Client: The target is Down syndrome critical region protein 3: MHTFSMKTILKTDTSNSCLTLLSFFNVFSSQKGKLTPSPVDFTITPETLQNVKERASLPKFLIRGHLSSTNCVITQPLTGELVVENAEAAVKSIELQLVRVETCGCAEGYARDATEIQNIQIADGDVCRGLPIPIYMVFPRLFTCPTLETTNFKVEFEVNIVVLLHDDHLITENFPLKLCRM

The starting minibinder is: SRQMILKIMMIKQSQKIINQLAIQIKQADEDAKSDDEKEKVKKIQKIFKQIKKTFSQIKKNFNNGGSDEEFKKLMGKLIYKTMLALILLDQ

Predicted complex (target, then binder):
Amino acid sequence: MHTFSMKTILKTDTSNSCLTLLSFFNVFSSQKGKLTPSPVDFTITPETLQNVKERASLPKFLIRGHLSSTNCVITQPLTGELVVENAEAAVKSIELQLVRVETCGCAEGYARDATEIQNIQIADGDVCRGLPIPIYMVFPRLFTCPTLETTNFKVEFEVNIVVLLHDDHLITENFPLKLCRM
Amino acid sequence: SRQMILKIMMIKQSQKIINQLAIQIKQADEDAKSDDEKEKVKKIQKIFKQIKKTFSQIKKNFNNGGSDEEFKKLMGKLIYKTMLALILLDQ
């Protein structure tokens, strides 16, 4: 007979409870505001990647696309498209990763906690070069809240486009999001 | 009123979080072995005292018909200290 660790279960529940409280607080504190569209065009190549140890060992690739807006209403999907223009290595998968980032200031500095709250696959296997692949992600309402920034803490969101190549190279491009409620 | 309902929901959720934190902090205290771990637990326990004090102030504000601005200030402080405690517990 197996039981879950009490620490793990309680820790997870507390984080979700805190997110729920933040959701209520944001509604209580917020006035209705306008959301300005923020479209993003992107190009991903070995030269555009950050924190790459051996850039010359990467296969050649050219990936382009856009996000319709990084200013998102939580009840509406994140949309866009992506095209693999060229890639020397075969693509194994393309995924979207939604990450919640919590930042808290204290006397010794800042503490940061990043949690993957959703991961969806938008392509499986080697994709046709030049063919638009739709980006479409529905936000998980239980785990999202409006983007929140105060003097001492922040709750922020980002989406990562994650491309896994056949040779196990992992390409990640990060896009900060601003989430709001209507 | 909608604002009154939101305050009630936040108070109920805050009590739930405090109950959950009490269990987590007790377990962390029991599990701490090194001097560094014990010192971290003491820091977390101090923050938890502050959370409970702030929560008492929130309940007092609500029961006495205090201003929405003071309620917002106190609730923001409670959320901040709760996030700090959770980050320290995860480290």

Consultant: All structures and binding effects here are computational predictions, not experimental measurements.

Client: Does the binder variant Met10Trp + Leu86Tyr show enhanced predicted affinity over the start?

Consultant: No, greatly diminished, so the start remains the working design. Met10, in the first helix, nestles against target Leu21, Phe24, Phe25 and Phe28, while Leu86, in the third, meets target Thr14 and Cys18. The variant cannot be placed reliably on the target, so crowding by the larger rings is only a guess.

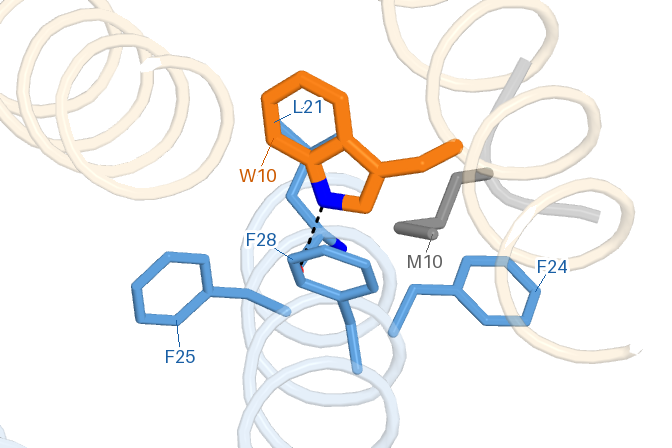
Met10Trp, with the old side chain gray, the new one orange, and target Leu21, Phe24, Phe25 and Phe28 blue. Only one of the repeated predictions is pictured each time, with dashes for its possible hydrogen bonds; a bond that most other predictions lack is treated as absent in the text.

Client: Does Gly76Ser + Leu86Arg push the modelled affinity up or down?

Consultant: Sharply up, and both changes enter the working design. Arg86 keeps the contact with target Thr14 and forms a salt bridge with target Glu102. Ser76, like the glycine, only grazes target Phe25 and Phe153. The new charge pair seems the likelier cause, though the changes come together.

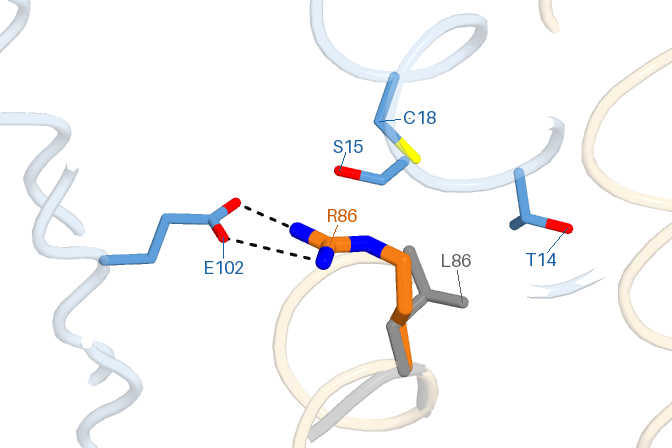
Leu86Arg beside target Thr14, Ser15, Cys18 and Glu102.

Client: Should I expect Lys16Met + Gln91Ser to leave binding intact, or change it?

Consultant: Expect a change for the worse, so neither is kept. Position 16 skims target Ser17 either way, and the binder's terminal residue loses a faint contact with target Arg112. Binder Tyr80 also leaves target Phe153, but these shifts offer no clear explanation.

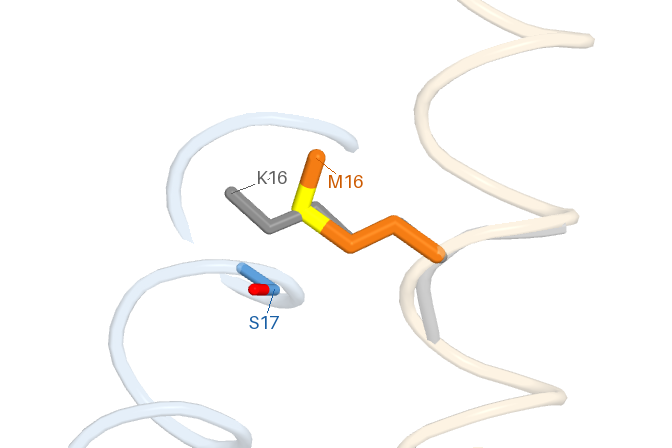
Lys16Met near target Ser17.

Client: Does Ile23Tyr + Met83Trp enhance predicted affinity over the working design?

Consultant: No, it falls steeply, and both are dropped. Position 23 touches target Leu10 with either side chain. Met83 lies against target Cys104 and Phe153, whereas tryptophan trades Phe153 for Glu102. The bulky ring may fit that spot poorly.

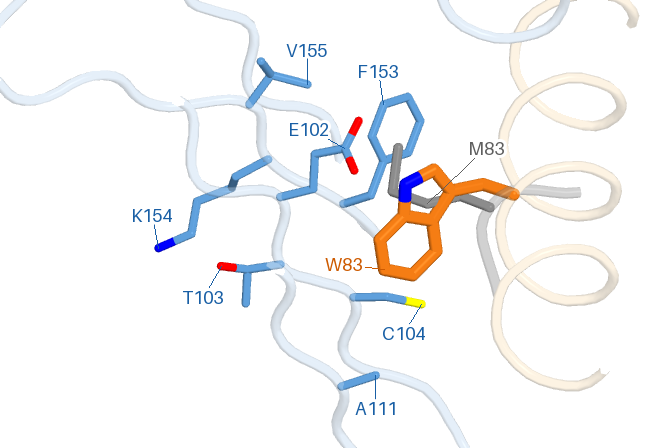
Met83Trp among target Glu102, Cys104 and Phe153.

Client: Which way does Gln20Leu + Ile79Tyr move the computed affinity?

Consultant: Down, so the working design stands. Leu20 cannot make glutamine's hydrogen bond to target Ser17. Tyr79 gains one to target Glu102, but gives up isoleucine's contacts with target Leu21 and Phe25. Losing that nonpolar packing may outweigh the new bond.

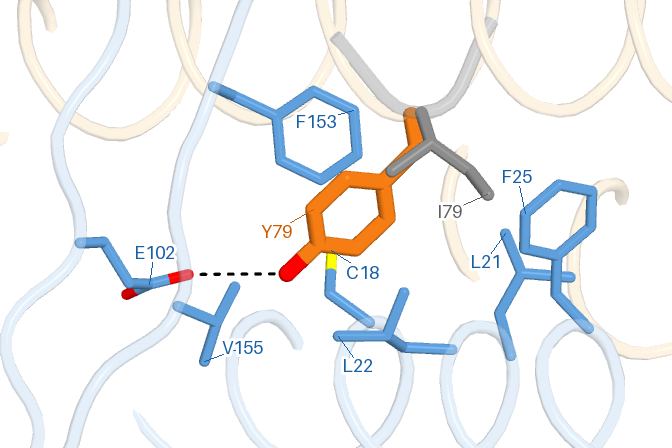
Ile79Tyr among target Leu21, Leu22, Phe25, Glu102 and Phe153.

Client: Would Gln13Glu + Asp90Lys alter predicted binding?

Consultant: Yes, for the better, and both are carried forward. Asp90 puts a negative charge beside target Asp113; lysine turns that likely repulsion into a salt bridge. Glu13 behaves much like the glutamine, hydrogen-bonding to target Ser17 and touching Thr20, Leu21 and Phe24. The charge reversal is therefore the more plausible contributor.

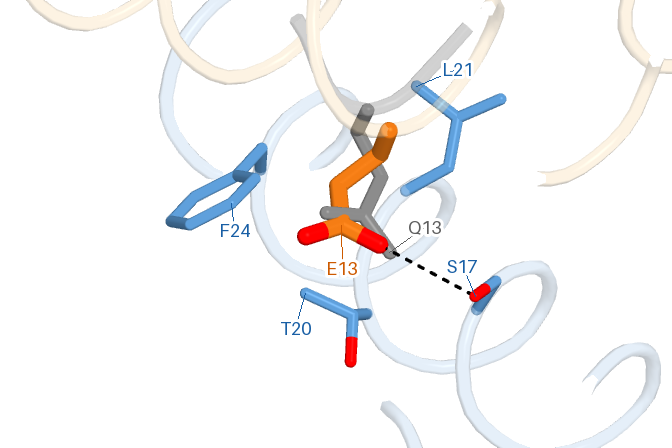
Gln13Glu beside target Ser17, Thr20, Leu21 and Phe24.

Client: Is modelled affinity enhanced with Gln24Ile + Lys90Glu?

Consultant: No, diminished, and neither stays. Ile24 rests against target Leu10 and Lys11, but loses hydrogen bonds to target Thr14 and the Leu10 backbone. Glu90 breaks the bridge to target Asp113 and brings like charges together again. Either loss could matter.

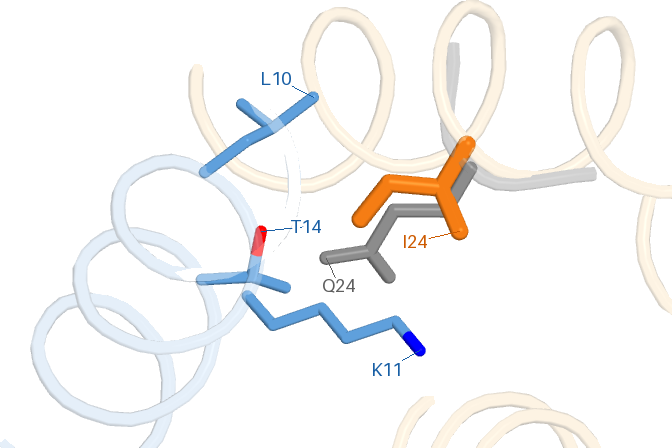
Gln24Ile near target Leu10, Lys11 and Thr14.

Client: Does Lys72Glu + Tyr80Gly send predicted affinity up or down?

Consultant: Up, and both join the working design. Glu72 adds target Phe28 to the lysine's contacts with Phe25 and Ser29. Gly80 gives up a hydrogen bond to the backbone of target Gly105 and most of the packing against target Cys104, Asn152 and Phe153. Meanwhile, binder Ser76 gains a hydrogen bond to target Thr150. Removing the ring may let the third helix settle more favorably.

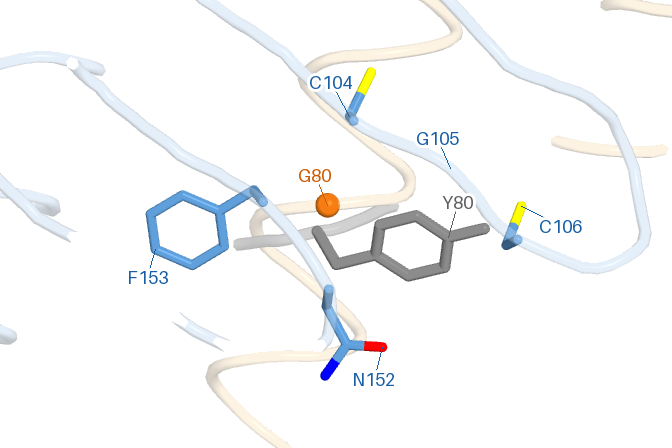
Tyr80Gly beside target Cys104, Gly105, Asn152 and Phe153.

Client: Should I expect Lys43Arg + Glu72Asn to change binding?

Consultant: Expect it to stay about level, so the working design holds. Arg43, in the second helix, hydrogen-bonds to the backbone of target Glu108, which lysine only brushes. Asn72 keeps target Phe25 and Phe28 and hydrogen-bonds to Ser29. Such bonds may merely replace bonds to water.

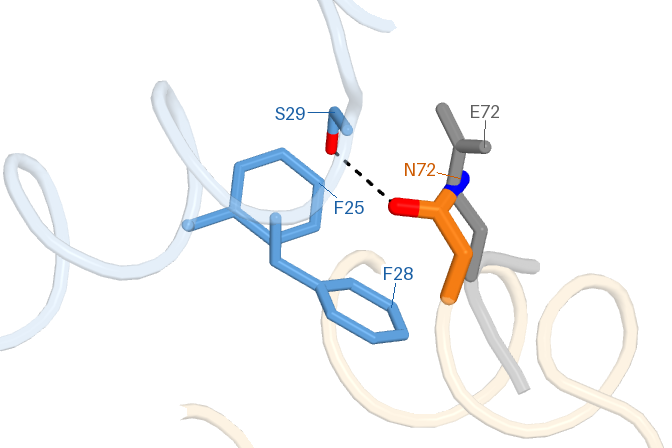
Glu72Asn with target Phe25, Phe28 and Ser29.

Client: Does Met9Phe + Lys73Tyr show enhanced computed affinity?

Consultant: No, comparable, and neither is adopted. Phe9 leans on target Phe24 as methionine does, and position 73 still scarcely reaches target Asn152. The added rings find no new partners.

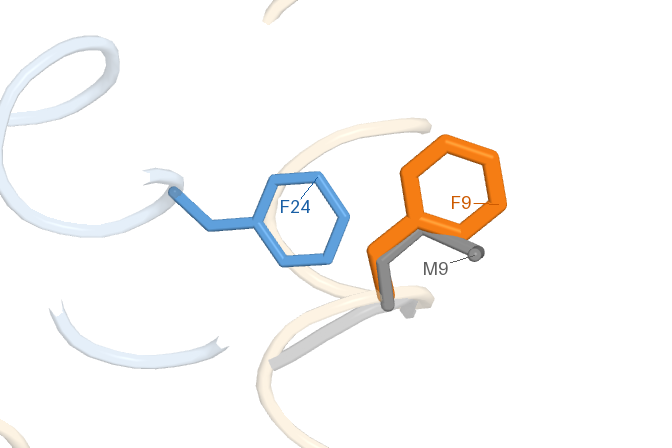
Met9Phe next to target Phe24.

Client: Does Met83Lys + Leu84Val raise or lower predicted affinity?

Consultant: It lowers it greatly, so both are discarded. Lys83 forms a salt bridge with target Glu102, but lodges a charge against nonpolar target Leu22 and Phe153, which may be costly. The shorter Val84 keeps target Cys104 and Gly109 while losing Glu108, Tyr110 and Ala111. Both changes could contribute.

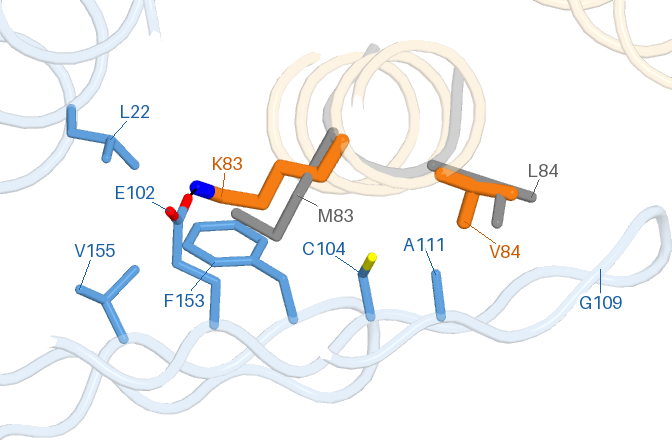
Met83Lys + Leu84Val among target Leu22, Glu102, Cys104, Gly109, Ala111 and Phe153.

Client: Would Met83Arg + Lys90Asp leave modelled binding intact, or change it?

Consultant: Change it, much for the worse, and the working design stays. Arg83 pairs with target Glu102 but loses Phe153, and binder Arg86 loses its own bridge to that glutamate. Asp90 also forfeits the bridge to target Asp113, so the new pairing appears a poor trade.

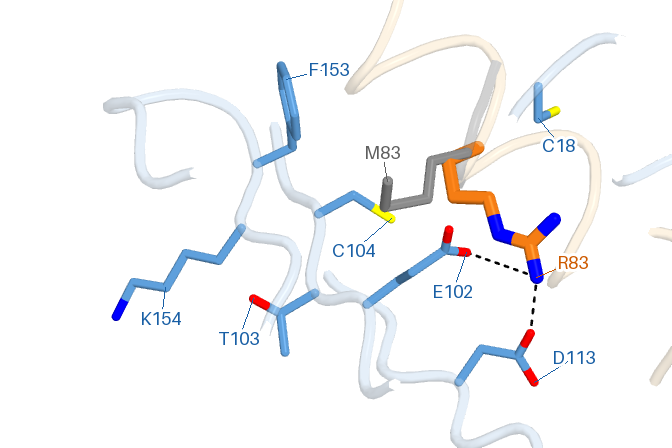
Met83Arg among target Glu102, Cys104, Asp113 and Phe153.

Client: Is predicted affinity any higher with Gly80Ser + Met83Leu?

Consultant: No, similar, so neither is taken up. Ser80 hydrogen-bonds to the target backbone at Gly105 and Asn152. Leu83 preserves methionine's packing against target Cys104 and Phe153, consistent with that site suiting a medium-sized nonpolar side chain.

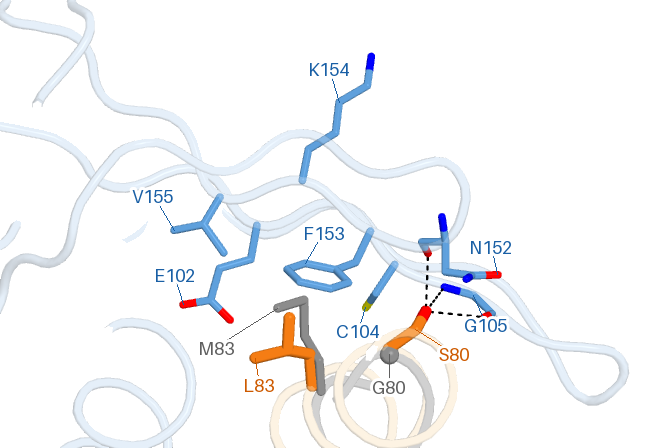
Gly80Ser + Met83Leu beside target Cys104, Gly105, Asn152 and Phe153.

Client: Does Phe71Ile + Met75Thr push computed affinity up or down?

Consultant: Neither direction, it seems, and the working design is unchanged. Ile71 still meets target Phe28, while Thr75 retains target Phe25 but loses Leu21. These positions appear to tolerate smaller side chains.

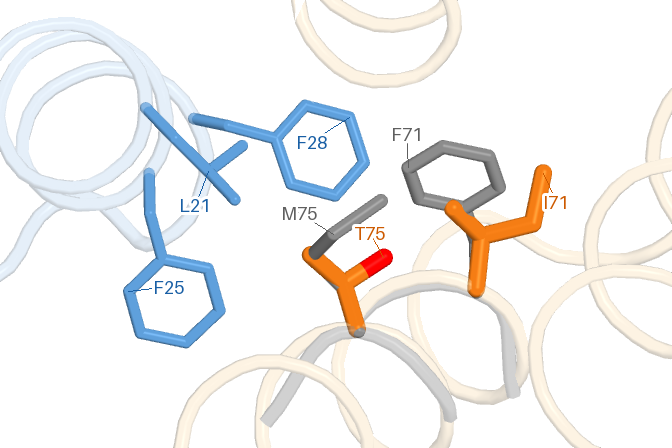
Phe71Ile + Met75Thr facing target Leu21, Phe25 and Phe28.

Client: Should I expect Ile8Lys + Glu72Lys to affect binding?

Consultant: It is predicted to stay intact, and neither is kept. Position 8 has no lasting target contact either way, and Lys72 touches target Phe25, Phe28 and Ser29 just as glutamate does. Since restoring this lysine makes little difference, the earlier paired gain probably owes more to Tyr80Gly.

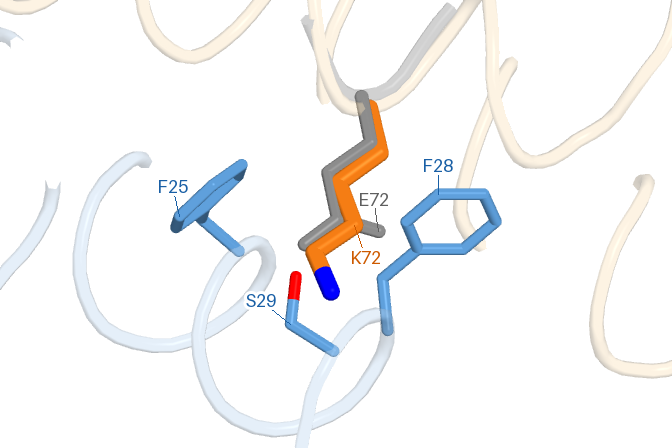
Glu72Lys with target Phe25, Phe28 and Ser29.

Client: Does Gln50Met + Glu72Met enhance modelled affinity?

Consultant: No, comparable, so both are left out. Position 50, in the second helix, remains at the fringe of target Glu108. Met72 keeps the same target neighbors as glutamate, again suggesting that charge matters little there.

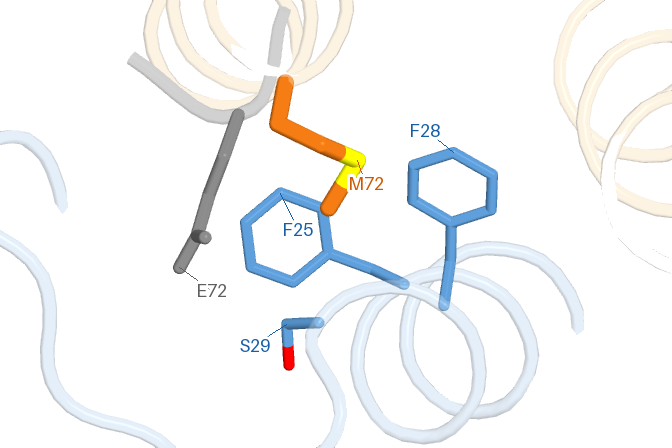
Glu72Met with target Phe25, Phe28 and Ser29.

Client: Which design is best overall?

Consultant: The working design, carrying Gln13Glu + Lys72Glu + Gly76Ser + Tyr80Gly + Leu86Arg + Asp90Lys. It has a confidently modelled interface and is predicted to bind far better than the start: SRQMILKIMMIKESQKIINQLAIQIKQADEDAKSDDEKEKVKKIQKIFKQIKKTFSQIKKNFNNGGSDEEFEKLMSKLIGKTMLARILLKQ

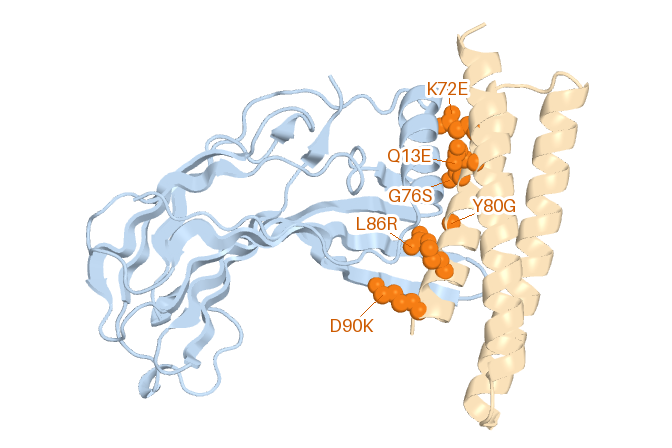
The whole final complex, with the target pale blue, the binder pale orange, and side chains that differ from the start as orange spheres.

Client: What does this target want from a binder?

Consultant: The predictions favor nonpolar packing with matched charges alongside, though paired changes make each residue's role an inference. Binder Met10 and Ile79, helped by Leu6 and Ile17, cover the target's hydrophobic helix face around Leu21, Phe24, Phe25 and Phe28. Near target Cys104, the binder does best with methionine or leucine at 83, leucine at 84, and a small residue at 80. Positive side chains at 86 and 90 complement target Glu102 and Asp113, while polar ones at 13 and 76 supply hydrogen bonds. Positions 9, 71, 72 and 75 allow some latitude.

The predictions argue against charge or a bulky ring at 83, an acid at 90, and, less certainly, large aromatics at 10, 79 or 86 and nonpolar replacements for binder Gln20 and Gln24.